Designing a minibinder against a DUF3465 domain-containing protein

The target is a DUF3465 domain-containing protein from unclassified Bdellovibrionales: MTQSKAGRFFLNSLSTVLFLLVANGFSLSAAFAQSDLKCLANDHGVLPFMNEEVIRWKRETQNQYKDRAFVQGRIVKLIKSRKTHDHLKIQIGRDGSKDTIEIVYNKAFGKLPKIRSGMSIEACGDYITAREKAGNYPPSPEGAIIHWVHINTDGYGQLIERERHEDGFLRIDGVVYGNRPGTRD

The starting binder is: MEKLTNEEILKAMFKYEVSLKKVKKVLGPGFPTKESIFEKLSNMTKNQLIAFLAKADQVDLDED

Backbone model:
């Protein structure tokens, strides 16, 4: 064996280590870009995560109470996948039976990843207490929802100025969803 | 409290992107006309209307 083969092996090992460090650096930069996203209240104030407030609303407010919400938690399961919406059960507090909420996601704003129990989730949208049926349609199986977890466009990507609801989003395992209108499926 | 006007109802439906067809499907056959639908909705508060529209938004029209 020649000395050049041994030297190339050493240099190749160093190049592999450098590539991995650069790849990790790119991942950190992407995470910073996604962390700039803000959840706004109806008065345009920036919402913090408000898990305890939402847990209190679920316990104490009457049916059809509505307010803006920003929560963080874990995905329990995909409740159902319908033609236009995916429905997730998430846990936002320590009580797995009470501290849950339904996320209602419009698929017109981009396909969700394959849902697995334990994935991290942040949800920004409209909290609604949903204990009673609406017309002929049943209440939330969780008794409450966060709805409109997507950007402020129509389902075809047209911006509609004024009289639009506030932007929502999901962040699942660090990746933002609800931001790609016209990409159903 | 005063009833919501048709204009206020239409503005909310536009704001939350919920069609009359979806509203009609949620309410069911007891509300067959535009007039009966708007009368039902007019008796809600604004927050009740928006919460109702969140349910109507979830409805799939192509799954008869």

Every structure and effect on binding here is computed from a model's assessment of the interface, not measured.

The first variant puts glutamine in place of Leu53 and glycine in place of Asp62 in the starting binder, our initial baseline. Leu53, on helix 4, grazes target Trp148, while loop residue Asp62 has no steady partner. Predicted affinity falls sharply, and no reliable pose emerges. Leucine may support the binder's own fold, but the two effects cannot be separated.

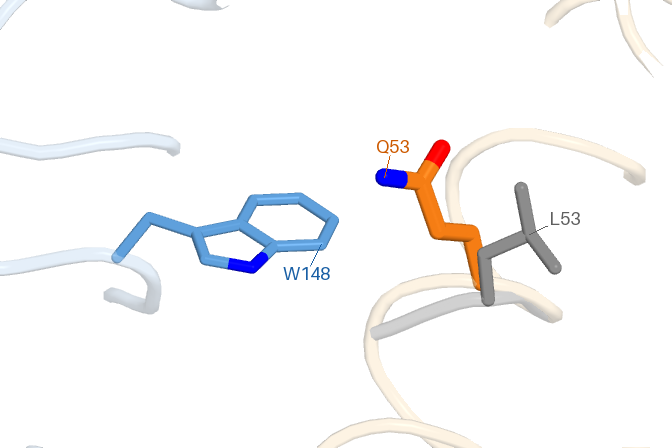
Glutamine in place of Leu53 near target Trp148, overlaid on the baseline pose, with the old side chain gray, the new one orange and the target blue. Throughout, dashed lines are the polar contacts of just the one model drawn; the discussion ignores those that don't recur across predictions.

Next come aspartate in place of Ala51 and proline in place of Ala54, both on helix 4. Ala51 rests against target Gln64 and Ile128, and Ala54 against target His147 and Trp148. The modelled hold becomes far looser, with no dependable placement. Proline could disrupt the helix, and aspartate could bury a charge in a tight space.

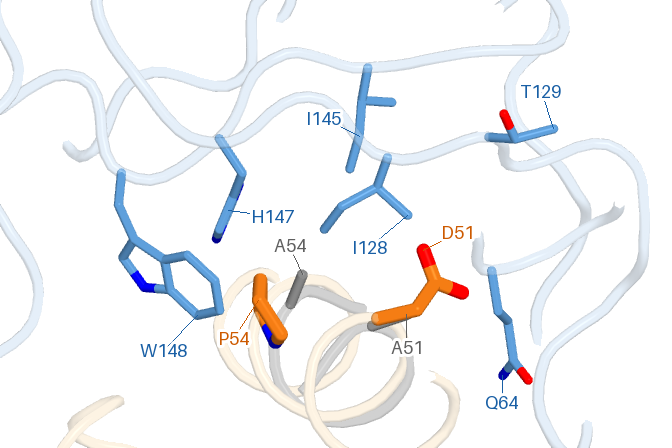
Aspartate in place of Ala51 and proline in place of Ala54, overlaid near target Gln64, Ile128, His147 and Trp148.

Alanine in place of Asn47 trims a helix 4 residue that brushes target Gln64 and Lys66. This makes the predicted interaction weaker than the baseline's. Alanine still skims Gln64 but leaves Lys66, and contacts shift elsewhere, so the amide may help position the helix.

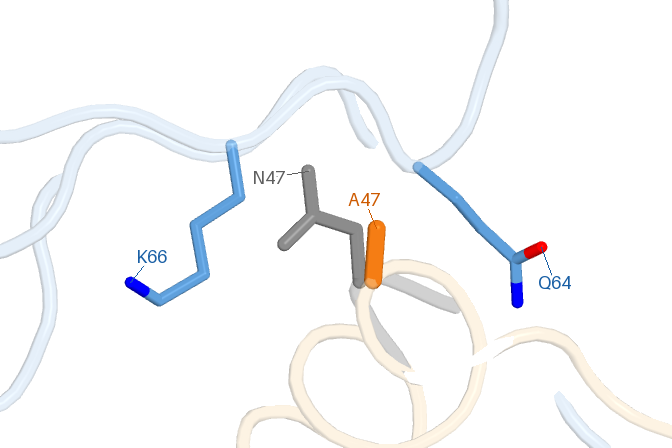
Alanine in place of Asn47, beside target Gln64 and Lys66.

Glutamine in place of Asp57 changes a helix 4 residue that hydrogen-bonds to target His85, His147 and Trp148. Computed affinity decreases greatly, and the binder's position becomes uncertain. A short, charged carboxylate probably accepts bonds from these rings in a way that a longer, neutral amide cannot reproduce.

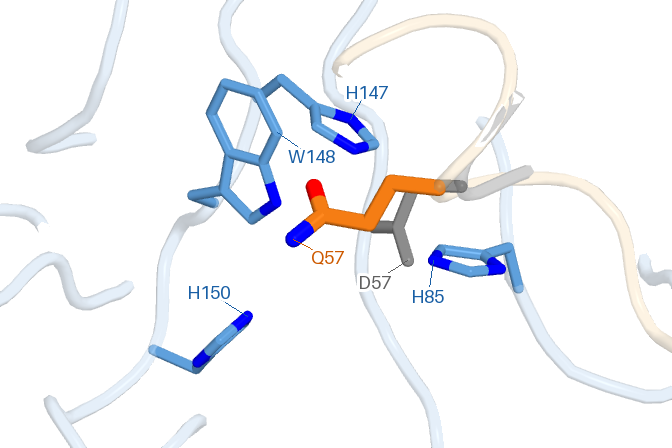
Glutamine in place of Asp57, overlaid near target His85, His147 and Trp148.

Lysine in place of Asp60 reverses a charge in the loop after helix 4. The aspartate forms a salt bridge with target Arg82 and hydrogen bonds with target Lys83 and Thr84. Predicted affinity drops far below the baseline, without a convincing pose. Lysine is likely repelled by this positive patch, and its side chain cannot accept those bonds.

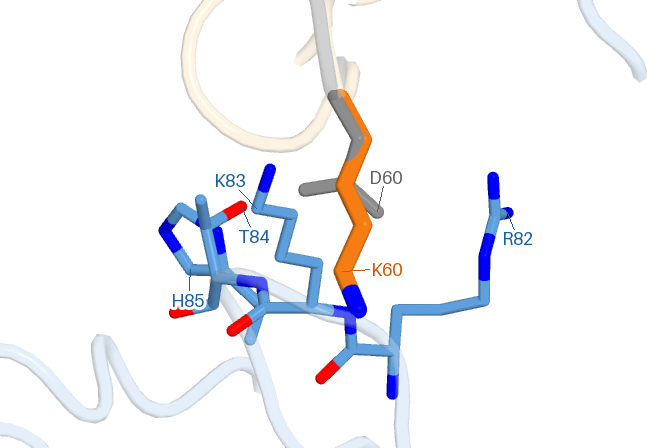
Lysine in place of Asp60, overlaid near target Arg82, Lys83 and Thr84.

Another helix 4 variant combines lysine in place of Ala54 with asparagine in place of Gln58. Ala54 lies against target His147 and Trp148, and Gln58 against target His87, Val104 and His147. The expected hold is much looser, and the model cannot place the binder reliably. Lysine may be too bulky, asparagine too short, or both.

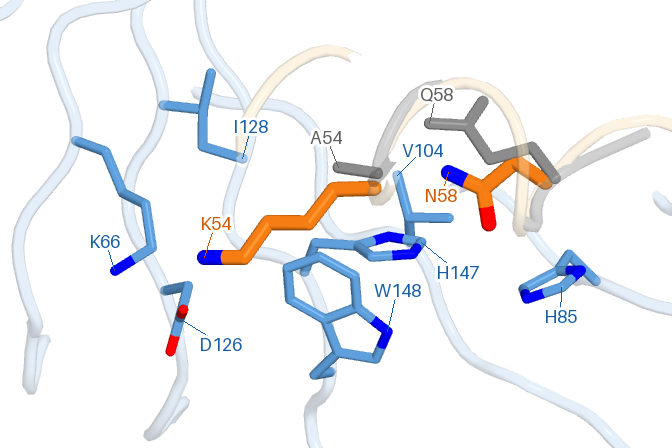
Lysine in place of Ala54 and asparagine in place of Gln58, overlaid near target Val104, His147 and Trp148.

Isoleucine in place of Lys15, on helix 1, comes with glutamine in place of Glu17, in the following loop. Lys15 touches target Glu163, Arg164 and His165, while Glu17 pairs with Arg164 but sits near the negative target Asp154. Together they make the predicted interaction stronger, and both enter the baseline. Ile15 meets target Ile160, Glu163 and His165, and Gln17 only grazes target Arg184. Added hydrophobic contact or relief of charge repulsion could outweigh the lost salt bridge.

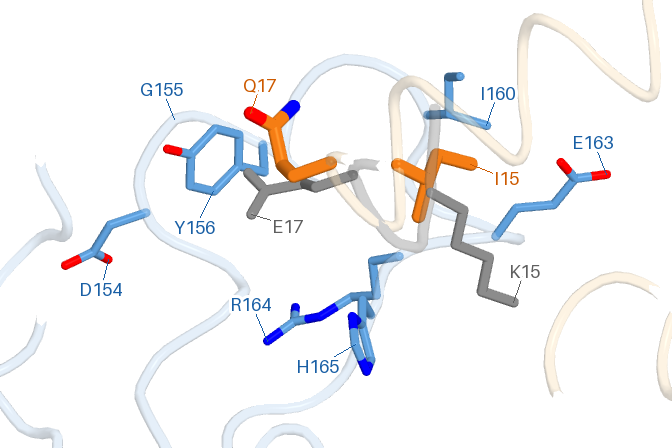
Isoleucine in place of Lys15 and glutamine in place of Glu17, with target Asp154, Ile160, Glu163, Arg164 and His165.

Alanine in place of Leu27 shortens a helix 2 residue in slight contact with target Gly135 and Asn136. Computed affinity decreases steeply from the new baseline, leaving no trustworthy pose. Such light contacts do not explain the loss; leucine may instead brace the binder's core.

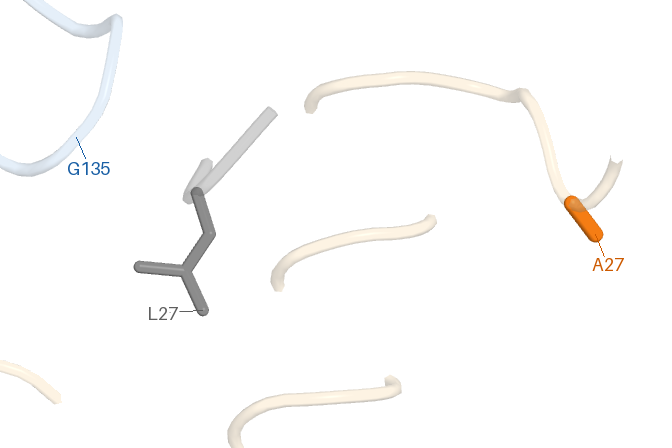
Alanine in place of Leu27, overlaid near target Gly135.

Glutamine in place of Tyr16 removes a helix 1 ring that lies against target Trp148 and His165. Predicted affinity is greatly reduced. Glutamine reaches Trp148 but not His165, suggesting that a broad aromatic surface is needed to span both.

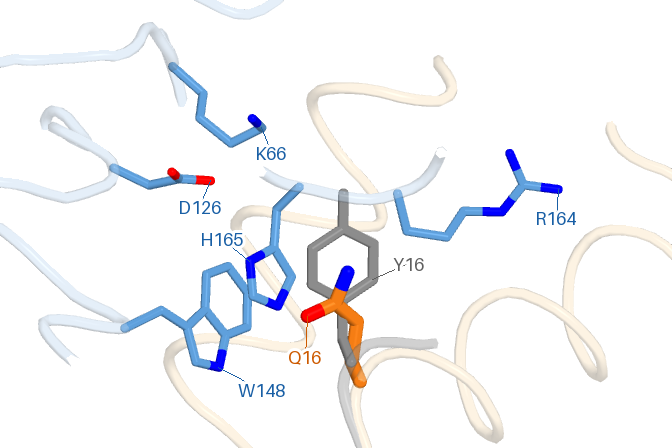
Glutamine in place of Tyr16, with target Trp148 and His165.

Alanine in place of Asn47 is now tried on the updated baseline, where the asparagine still brushes target Gln64 and Lys66. The modelled hold is far looser, this time without a reliable pose. Both results suggest that Asn47 matters more than its sparse contacts imply.

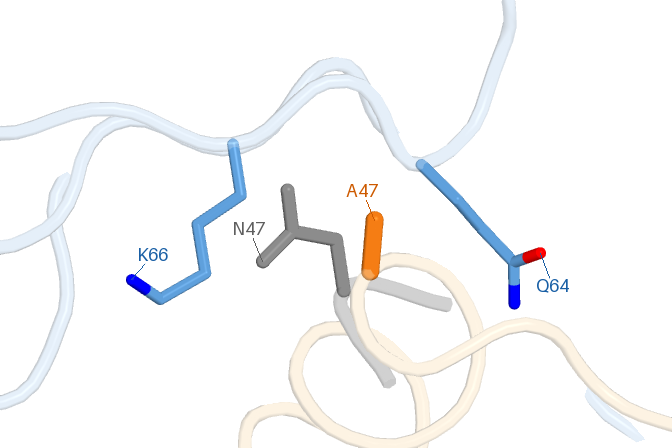
Alanine in place of Asn47, overlaid near target Gln64 and Lys66.

Arginine in place of Leu53 alters the helix 4 residue that grazes target Trp148. It makes the predicted interaction much weaker, and the pose is unresolved. As with the earlier glutamine, a polar side chain may disturb hydrophobic packing within the binder.

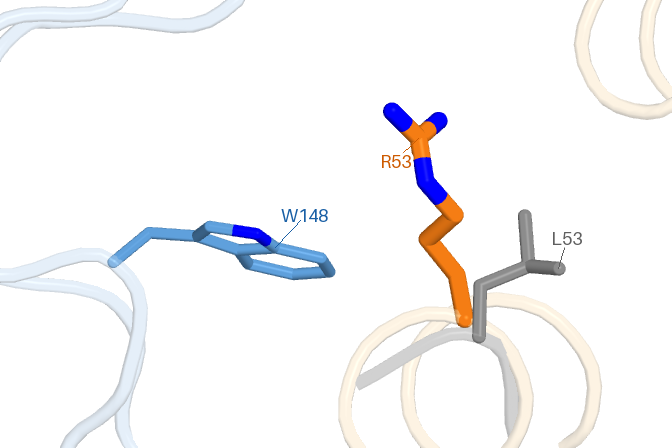
Arginine in place of Leu53, overlaid near target Trp148.

Tyrosine in place of Gly28 and phenylalanine in place of Val59 enlarge two loop residues. Gly28 skims target Asn136, and Val59 leans on target Tyr137. Computed affinity is roughly maintained, and neither is kept. Tyr28 bonds to Asn136 through its backbone and Phe59 still meets Tyr137, but binder Asp57 loses its bond to target His85. Gains and losses may cancel.

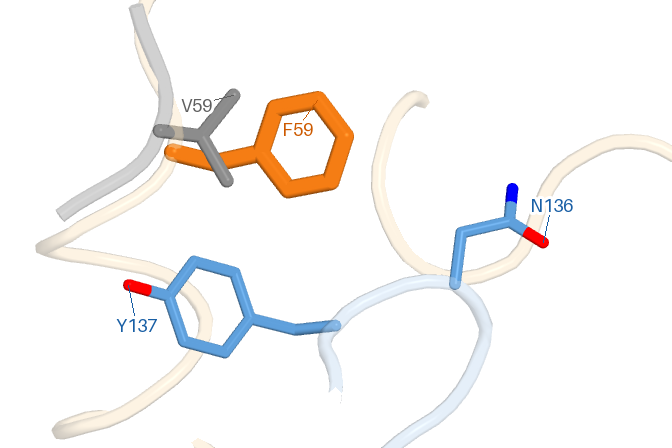
Phenylalanine in place of Val59, with target Asn136 and Tyr137.

Isoleucine in place of Tyr16 puts a branched side chain where the ring meets target Trp148 and His165. Predicted affinity falls far below the baseline, with no dependable pose. Being hydrophobic is apparently not enough here; shape probably matters too.

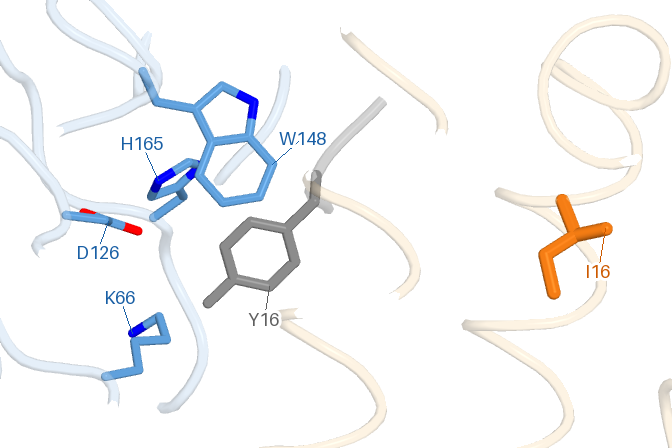
Isoleucine in place of Tyr16, overlaid near target Trp148 and His165.

Alanine in place of Lys55 shortens a helix 4 residue that touches target Ala134 and Tyr137 and bonds to the backbone of target Pro138. The modelled hold tightens, and the replacement joins the baseline. Ala55 keeps only the Tyr137 contact, while binder Gln58 gains packing and a hydrogen bond with that tyrosine. Removing the long lysine may let the ring settle closer to the helix.

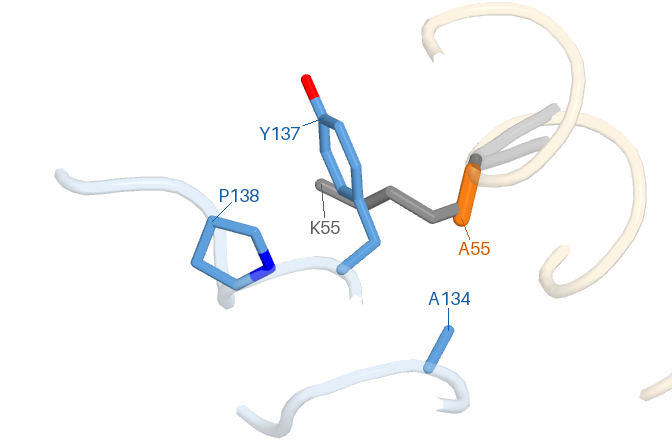
Alanine in place of Lys55, with target Ala134, Tyr137 and Pro138.

Lysine in place of Gln48 adds a charge where helix 4 lightly touches target Asn63 and Gln64. The predicted interaction is neither appreciably stronger nor weaker, so the baseline stands. Lysine merely brushes those residues and target Gln62, as might be expected at an exposed edge.

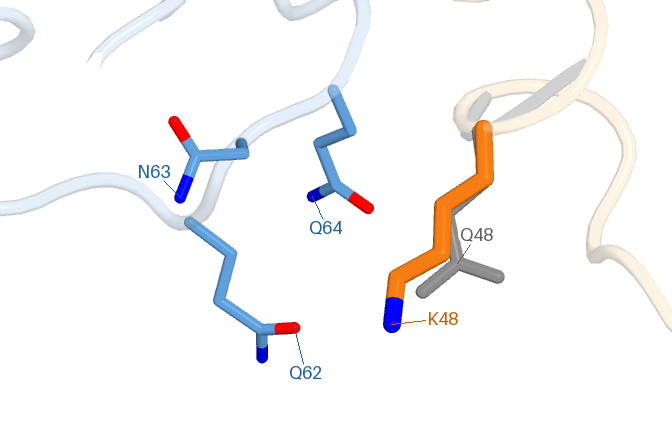
Lysine in place of Gln48, with target Gln62, Asn63 and Gln64.

Histidine in place of Lys11 changes a helix 1 residue that forms a salt bridge with target Glu163. Computed affinity holds about steady, and lysine stays. Histidine hydrogen-bonds to the same glutamate, which plausibly makes up for the lost charge pair.

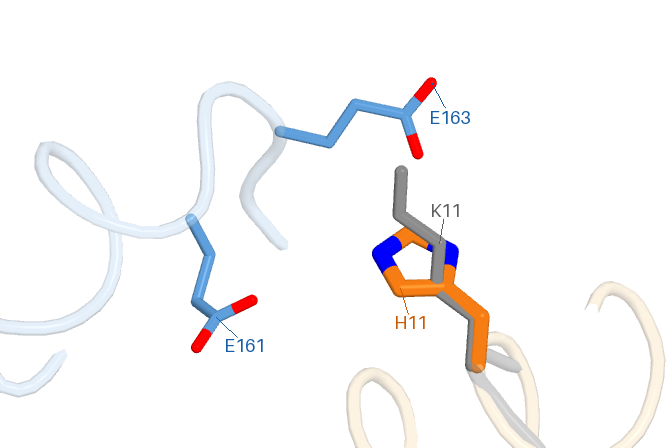
Histidine in place of Lys11, with target Glu161 and Glu163.

Phenylalanine in place of Tyr16 is paired with alanine in place of Glu63. Tyr16 contacts target Trp148 and His165, while Glu63, in the binder's tail, grazes target Lys83. Predicted affinity about matches the baseline, which is retained. Phe16 preserves both contacts and Ala63 has no steady partner, suggesting that the hydroxyl and this tail charge contribute little.

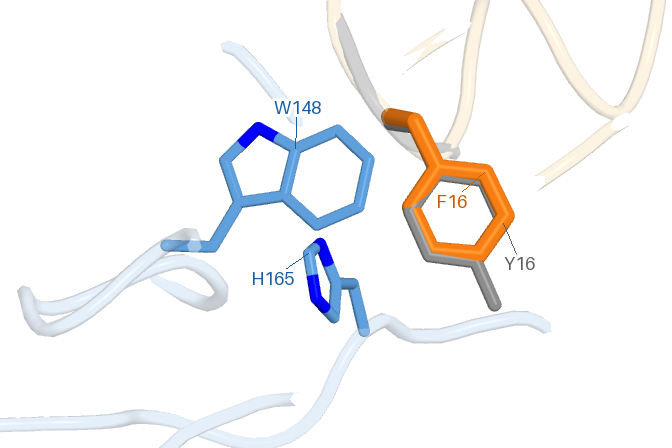
Phenylalanine in place of Tyr16, with target Trp148 and His165.

Isoleucine in place of Tyr16 returns alongside tyrosine in place of Phe52. Tyr16 spans target Trp148 and His165, and Phe52, on helix 4, rests on target Ala134. The expected hold is looser. Ile16 loses His165, while Tyr52 adds a hydrogen bond to the backbone of target Gly135. The missing ring at binder position 16 is the likely cost, and the separate effect of Tyr52 is unknown.

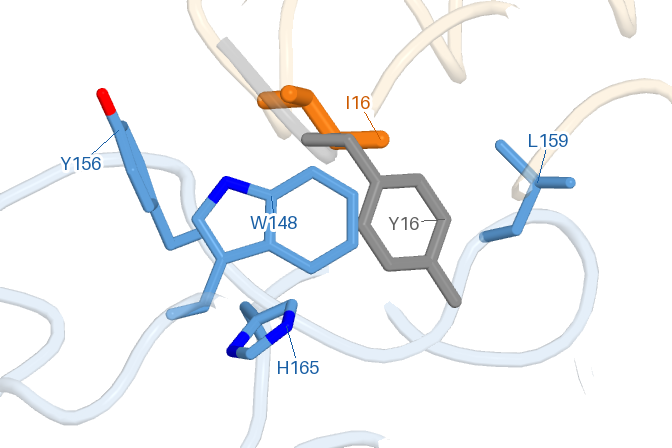
Isoleucine in place of Tyr16, with target Trp148, Tyr156, Leu159 and His165.

The best design carries isoleucine in place of Lys15, glutamine in place of Glu17 and alanine in place of Lys55, and is predicted to bind far better than the start: MEKLTNEEILKAMFIYQVSLKKVKKVLGPGFPTKESIFEKLSNMTKNQLIAFLAAADQVDLDED

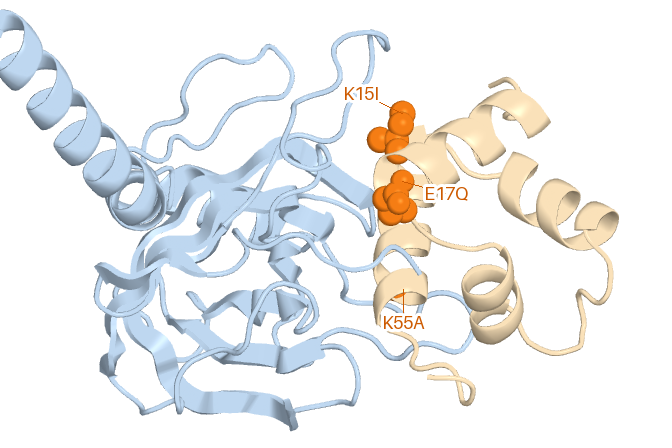
The final complex, with the target pale blue, the binder pale orange and the changed side chains as orange spheres.

The predictions favor an interface carried by the binder's helix 4 and following loop, with Asp57 bonding to target His85, His147 and Trp148, and Asp60 facing target Arg82. They favor alanine at binder position 55 beside target Tyr137, and an aromatic ring at binder position 16 against target Trp148 and His165. Binder Ile15 and Gln17 are favored as a pair, and the case for keeping small Ala51 and Ala54 and the longer Gln58 also rests on paired replacements. Binder positions 11, 28, 48, 59 and 63 appear more tolerant.

The predictions discourage neutralizing Asp57, reversing the charge of Asp60, or crowding helix 4's close-packed face with proline or charged residues. They also favor keeping binder Leu27, Asn47 and Leu53, since a residue can matter even when its contact with the target is light.